The target was a Roadblock/LAMTOR2 domain-containing protein.

Target sequence: MEYERTNILDRIFSMSSAVRYAAIYRNGELTSRQRDNVGGASSSESDKYEELFVNPALLTLIRQRGNLDCGGAHSLVVRYGNFYQLVVDLPGGHVSVCFELGSNPLDYADAVRAIFDED

Starting nanobody, numbered sequentially rather than by an antibody scheme: QVQLQESGGGVVGPGGSLRLACAFSGRTSDILIAAWFRQTPGEERDFVAAIKWSDGGTSYGDFVEGRFTITRDNAKNTVNLQMNFLKPEDTADYYCAALVKLGSEVSRLYWGQGTQVTVSS

Folding the sequences together gives this model.
Amino acid sequence: MEYERTNILDRIFSMSSAVRYAAIYRNGELTSRQRDNVGGASSSESDKYEELFVNPALLTLIRQRGNLDCGGAHSLVVRYGNFYQLVVDLPGGHVSVCFELGSNPLDYADAVRAIFDED
Amino acid sequence: QVQLQESGGGVVGPGGSLRLACAFSGRTSDILIAAWFRQTPGEERDFVAAIKWSDGGTSYGDFVEGRFTITRDNAKNTVNLQMNFLKPEDTADYYCAALVKLGSEVSRLYWGQGTQVTVSS
């Protein structure tokens, strides 16, 4: 688990040059990385706020709705003004990946989840 | 690494006030964000308030409606929640939390044990 998350971040960033940020929040630990020199970058502190407070709340809502009669919840995509964010639900947390607007984050949702199915 | 101890909970009547405190001990130099959450039995924890350690910027849950104020005291390594105009729906266990930087890419969220606030009769 220690440097394993760093290897996972390496794999995520290798999926596409469009990846600008990735974070793994699991079991009370947040590991995150932003690509150098991205335009329109959010601050490191606001990104941490998002992973601790915003994304868990959104996932809780979609999980509750999905468990009712939609087969659960897998992921969500948010279009922000400067980038897309893919958030994939995981046992004990989530992973989030931000993509440049020229790409489609749904192309990567299954690949991101598959990285964590190896544990 | 970081221990959190809440205090200041208790019983008050509607419209009353309480001041919660959270004391940090251990490796406190790497705190990034401190926050308060609350929880009623059978429900998930609700976000109440947060404060950024670097610039003192604050945020609040919608239900706060200007009634609560989060403040910090770096010299005492504490975070406080002043709660005014309390309503029965504010009854909950209140938890403090701290996000602590452990490395260049790694942070961890630590929780206190909670303090009960009851607003009744």

None of these binders was made or assayed, so every structure and effect on binding is a prediction.

Trial 1 was L109W in the binder's CDR3, where the leucine touched target L52 and made a backbone hydrogen bond with target G28. The replacement was computed to be favorable and entered the working design. Tryptophan kept those contacts, spread across target Y25, G28 and F53, and hydrogen-bonded to Y25. Its broad ring probably filled this largely hydrophobic patch better, outweighing the contacts lost at binder I33, A35 and L99.

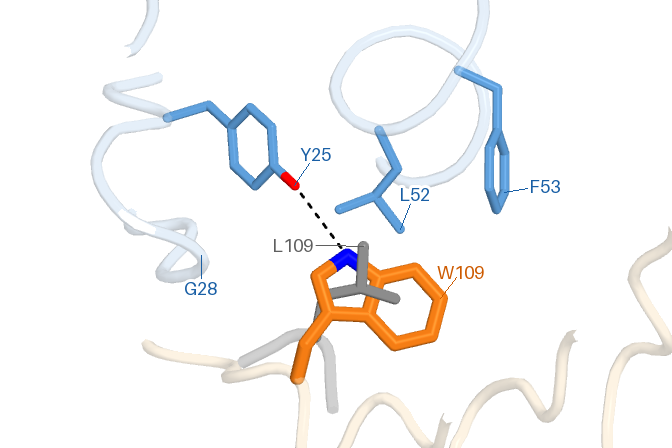
L109W beside target Y25, G28, L52 and F53, with the old side chain gray, the new one orange and target residues blue. Each close-up shows one of several predicted models, with close polar atoms joined by dashes; a bond that most other predictions lack is treated as absent in the text.

Trial 2 combined I33H+L99G+E105D+V106I. In CDR1, I33 only grazed target L52, while L99 in CDR3 rested against it. Further along CDR3, E105 held target R33 in a salt bridge and S32 through the backbone, and V106 touched target E2, E29 and T31. The set was computed to be strongly unfavorable and was dropped. No reliable binding pose emerged. Removing a hydrophobic side chain and shortening an acidic one may both have hurt, but their effects could not be separated.

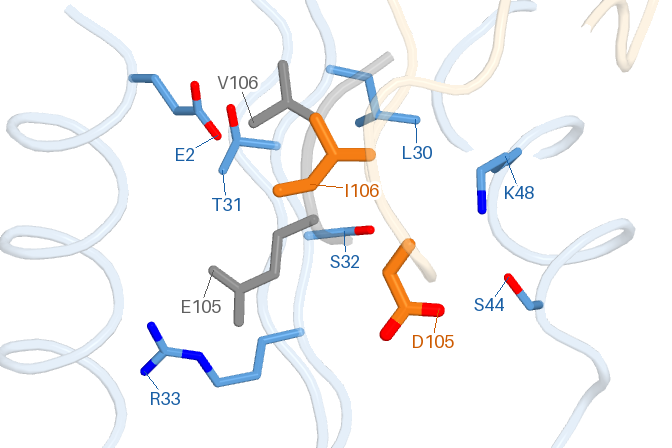
E105D and V106I, laid onto the earlier design's pose, near target E2, T31, S32 and R33.

Trial 3 tried L99F alone, at the CDR3 leucine that touched target L52. This was computed to be favorable, so F99 joined W109 in the working design. The ring reached target L30 as well as L52, and binder K52 gained contact with target Y49. Phenylalanine probably helped by spanning a strand leucine and a helix leucine of the target, covering more nonpolar surface.

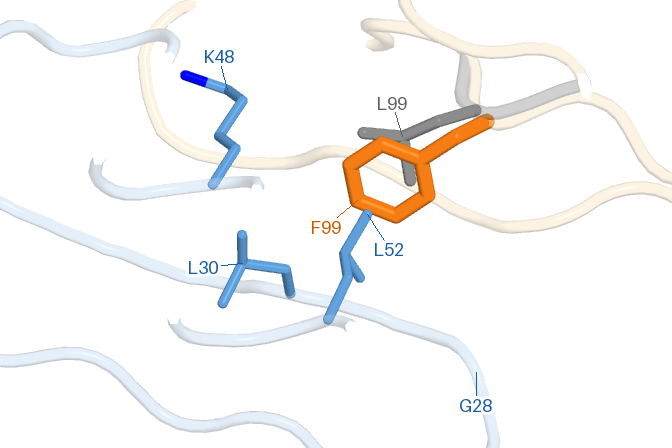
L99F with target G28, L30, K48 and L52.

Trial 4 made F99L+S107L+R108G+W109I, all in CDR3. F99 lay against target L30 and L52, S107 paired with the target L30 backbone, R108 formed a salt bridge with target E29, and W109 covered target Y25, G28, L52 and F53. Computed to be highly unfavorable, the variant was discarded. It could not be placed on the target with confidence, plausibly because both aromatic rings and a charge pair disappeared together.

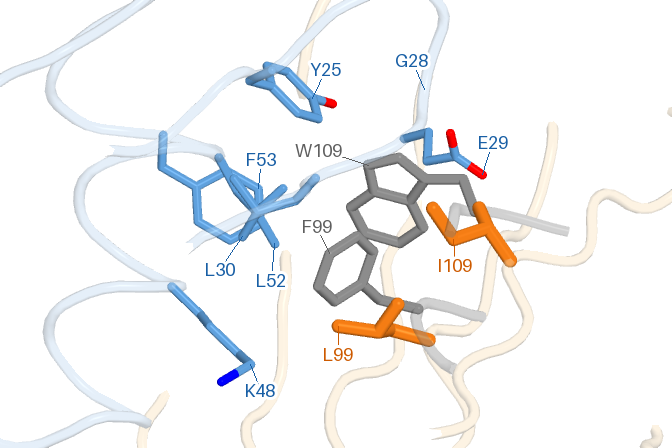
W109I and F99L, overlaid on the earlier design's pose, with target Y25, L30, L52 and F53.

Trial 5 tested I33L+S54R+F99W+V106Q. Binder I33 touched target Y49 and F53, S54 in CDR2 hydrogen-bonded to target E45, F99 met target L30 and L52, and V106 met target E2 and E29. The outcome was computed to be very unfavorable, leaving the working design as it was. W99 added target Y25 and E29, but L33 lost Y49, Q106 lost E29, and R54 found no lasting partner. Binder A50 and K52 also lost contact with target F53 and Y49, respectively. These scattered losses may have outweighed the bigger ring's reach, though no single replacement could be blamed.

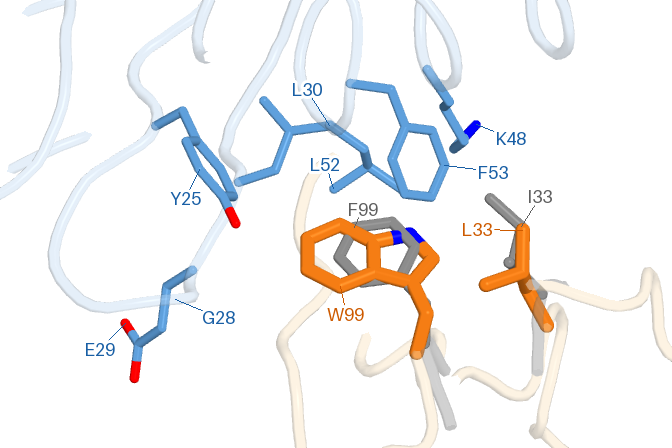
F99W and I33L with target Y25, E29, L30, L52 and F53.

Trial 6 was K52F in CDR2, where the lysine lay along target E45 and Y49. Its effect was computed to be neutral, and it was not kept. Phenylalanine touched only Y49. The lysine had made no salt bridge with E45, which may be why its charge was dispensable.

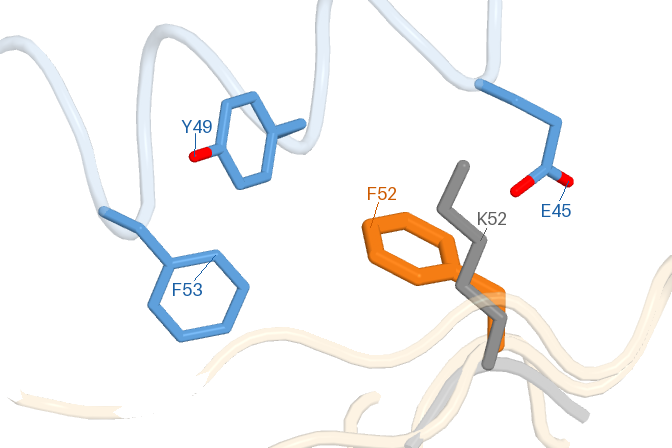
K52F near target E45, Y49 and F53.

Trial 7 made R108F, replacing the CDR3 arginine that leaned against target E29 and formed a salt bridge with it. This one replacement was computed to be severely unfavorable, so R108 stayed. The model no longer settled on a dependable complex. A phenyl ring cannot pair with a carboxylate as arginine does, which suggested that this charge pair helped anchor CDR3.

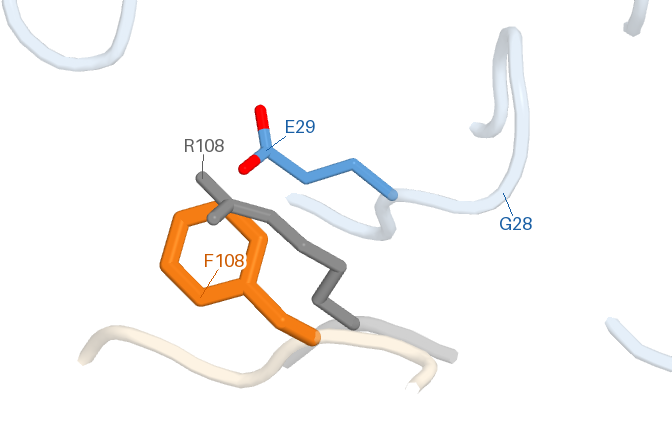
R108F, superimposed on the earlier design's pose, beside target G28 and E29.

Trial 8 tried K101R at a CDR3 position with no persistent target contact. The swap was computed to be neither favorable nor unfavorable and was left out. Arginine came near target K48, another positive charge, so it found no useful partner, and any repulsion was apparently mild.

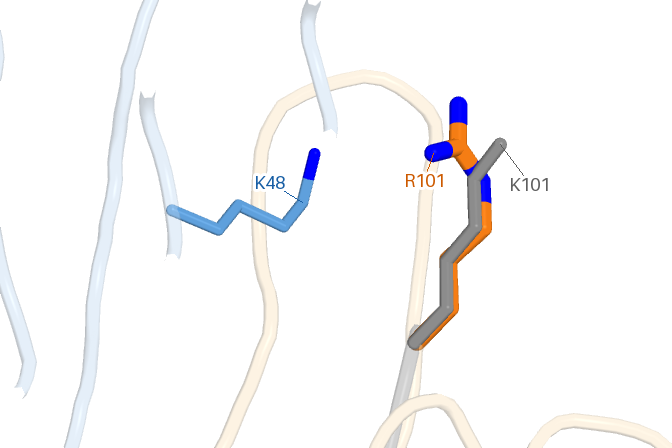
K101R and target K48.

Trial 9 was D55S in CDR2, where the aspartate sat close to the similarly negative target E45. It was computed to be about neutral, and the working design kept D55. Serine only brushed E45, and binder S54 lost its hydrogen bond to that residue. Relief of the repulsion and loss of the bond may have canceled out.

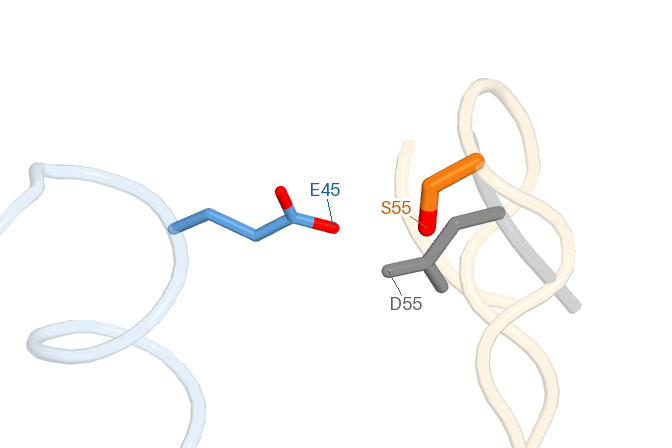
D55S and target E45.

Trial 10 took E105D on its own. The CDR3 glutamate lay against target R33, formed a salt bridge with it, and hydrogen-bonded to target S32 backbone to backbone. The shorter acid was computed to be unfavorable and was not adopted. The backbone bond survived, but contact with R33 vanished. Aspartate has the same charge with one less methylene, so the likely problem was reach.

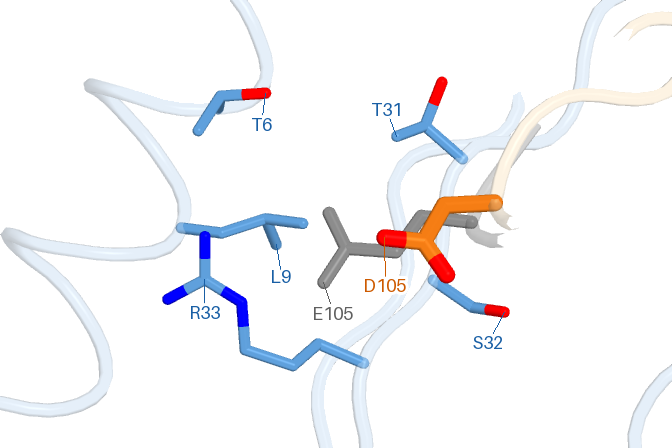
E105D with target T31, S32 and R33.

Trial 11 combined L32D+K52F+D55S+G57S. In CDR1, L32 touched target K48. In CDR2, K52 touched target E45 and Y49, D55 sat near E45, and G57 skimmed Y49. Together the replacements were computed to be favorable, and all four entered the working design.

D32 added a salt bridge to target K48, which binder I33 now touched too. F52 lay against target E45 and Y49, while S55 and S57 hydrogen-bonded to E45 as binder S54 let go. The gain probably came from better polar matching, with an acid facing the lysine and hydroxyls facing the glutamate. K52F and D55S had each been neutral alone, so the benefit could have come from L32D, G57S or the combination.

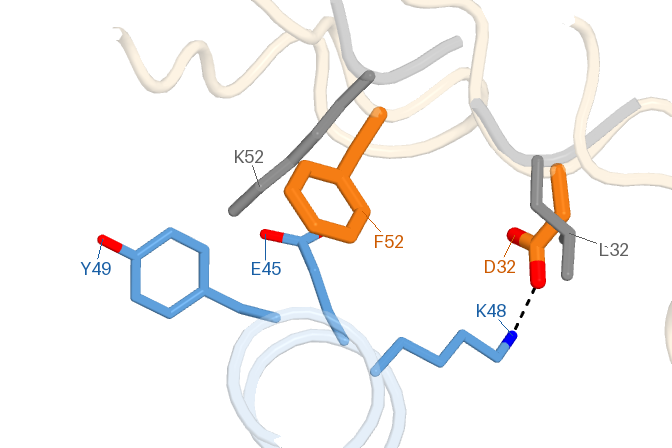
K52F and L32D with target E45, K48 and Y49.

Trial 12 made S57A+F99L+K101D+E105D. Binder S57 hydrogen-bonded to target E45, F99 touched target L30 and L52, K101 had no regular partner, and E105 engaged target S32 and R33. This group was computed to be unfavorable and was set aside. A57 lost E45, L99 lost L30, D105 lost the salt bridge, and D101 found nothing, although binder I33 picked up target F53. The result fit the earlier single replacements at 99 and 105, so it said little about the serine itself.

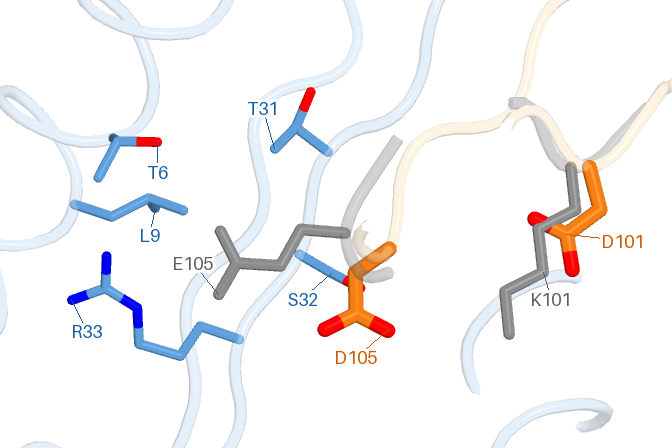
E105D and K101D, shown with target T31, S32 and R33.

Trial 13 tested D32L+F52A+S57L+W109Q. Binder D32 paired with target K48, F52 touched target E45 and Y49, S57 hydrogen-bonded to E45, and W109 occupied the patch around target Y25, L52 and F53. The variant was computed to be unfavorable by a wide margin and was dropped. Its position on the target became uncertain. Polar glutamine was probably a poor substitute for the tryptophan ring, but contacts from CDR1 and CDR2 were removed at the same time.

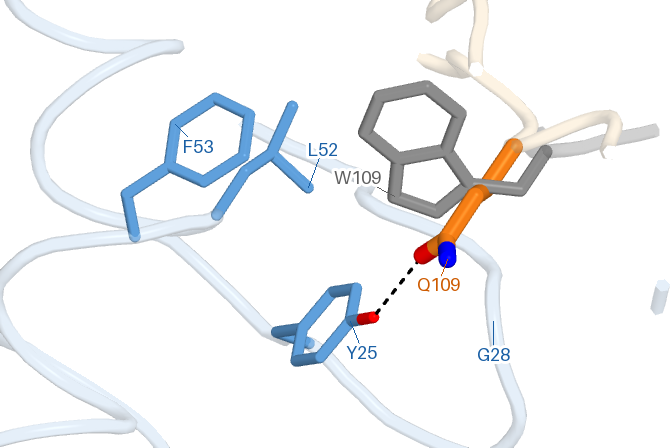
W109Q with target Y25, G28, L52 and F53.

Trial 14 was F52S+S54H+S59A+S107W. In CDR2, F52 touched target E45 and Y49, S54 had no stable contact, and S59 touched Y49. In CDR3, S107 bonded to the target L30 backbone. The net effect was computed to be neutral, and none was carried forward. S52 hydrogen-bonded to target E45 and Y49, H54 stayed free, and A59 still met Y49. W107 kept the backbone bond and added side-chain contact with target L30 and K48. Despite further contacts from binder I33, A50 and F99, the design did not advance, and the contacts did not explain why.

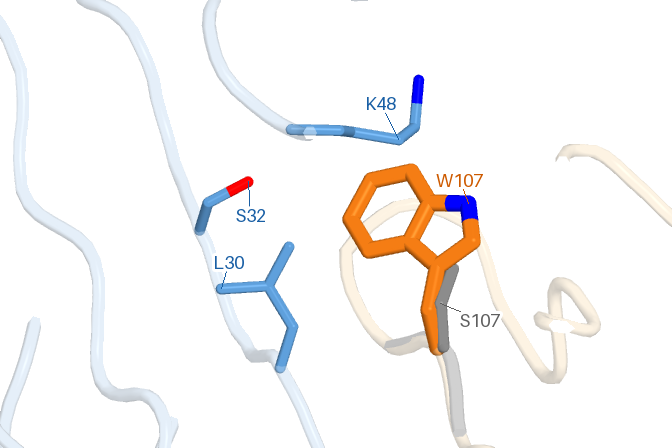
S107W with target L30, S32 and K48.

Trial 15 combined F52L+S55D+F99L+E105D. Binder F52 met target E45 and Y49, S55 hydrogen-bonded to E45, F99 spanned target L30 and L52, and E105 engaged target S32 and R33. These replacements were computed to be sharply unfavorable, and the working design stood. No trustworthy pose was found. Leucine at 99 and aspartate at 105 had each fared worse in single comparisons, and returning an acid to the vicinity of target E45 may have compounded the damage.

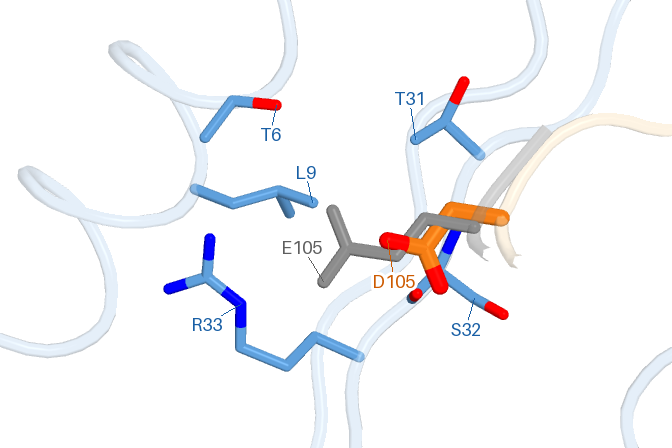
E105D beside target T31, S32 and R33.

Trial 16 made D32L+F52L+S55D+S104E. Binder D32 formed the salt bridge with target K48, F52 touched target E45 and Y49, S55 bonded to E45, and S104 in CDR3 had no consistent contact. The combination was computed to be unfavorable and was not retained. L32 touched K48 without a charge pair, L52 lost Y49, D55 faced E45 with like charge, and E104 stayed free. Binder S54 and S59 gained hydrogen bonds to target E45 and Y49, but these apparently did not offset the poorer charge matching.

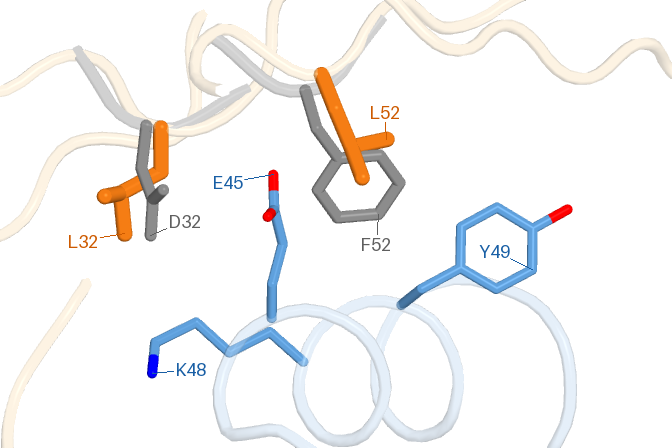
F52L and D32L with target E45, K48 and Y49.

Trial 17 tried S104E alone, at the CDR3 serine that lacked a target partner. It was computed to make no appreciable difference, so S104 remained. Glutamate made no lasting contact either, suggesting that the previous trial's loss came from its other replacements.

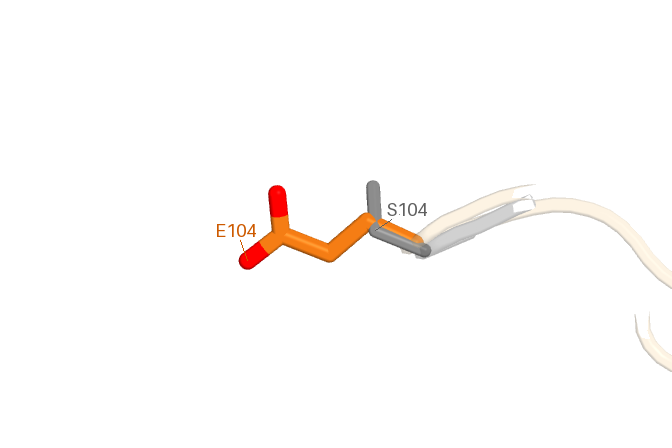
S104E, with no target residue close enough to be drawn.

The best design overall was the one from trial 11, carrying L32D+K52F+D55S+G57S+L99F+L109W. It was computed to be far more favorable than the starting nanobody, with a confidently modelled interface.

Final sequence: QVQLQESGGGVVGPGGSLRLACAFSGRTSDIDIAAWFRQTPGEERDFVAAIFWSSGSTSYGDFVEGRFTITRDNAKNTVNLQMNFLKPEDTADYYCAAFVKLGSEVSRWYWGQGTQVTVSS

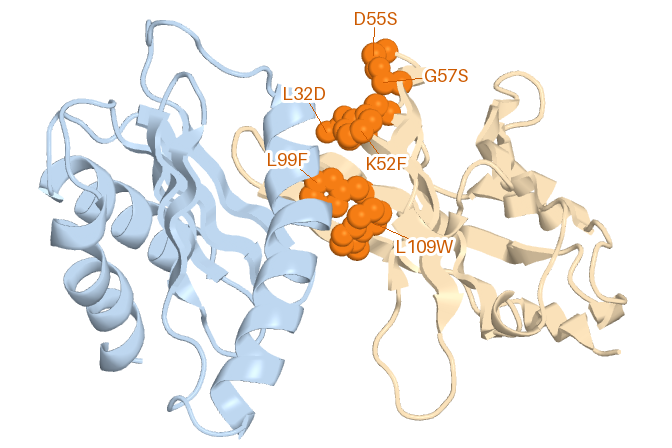
The whole final complex, with the target pale blue, the binder pale orange and the side chains that differ from the start as orange spheres.

The predictions favored a binder whose CDR3 laid aromatic rings on the target's hydrophobic surface: tryptophan at 109 against target Y25, L52 and F53, and phenylalanine at 99 across target L30 and L52. They also favored long charged side chains, with arginine at 108 for target E29 and glutamate at 105 for target R33. Backbone hydrogen bonds from binder 105, 107 and 109 to target S32, L30 and G28 ran alongside these, while framework F47 and CDR2 A50 touched target F53.

Around target E45, K48 and Y49, the favored pattern was an acid at binder 32 and small hydrogen-bond donors at 55 and 57, though that benefit appeared only as a group. Binder 52 seemed more tolerant, and the replacements tried alone at 101 and 104 changed little. The predictions argued against shortening E105, putting a hydrophobic ring in place of R108, or returning to leucine at 99 or 109, and less firmly against placing an acid beside target E45. Added contacts helped only in some variants, so the best guide was whether a side chain matched its partner's chemistry and reach while leaving the existing contacts intact.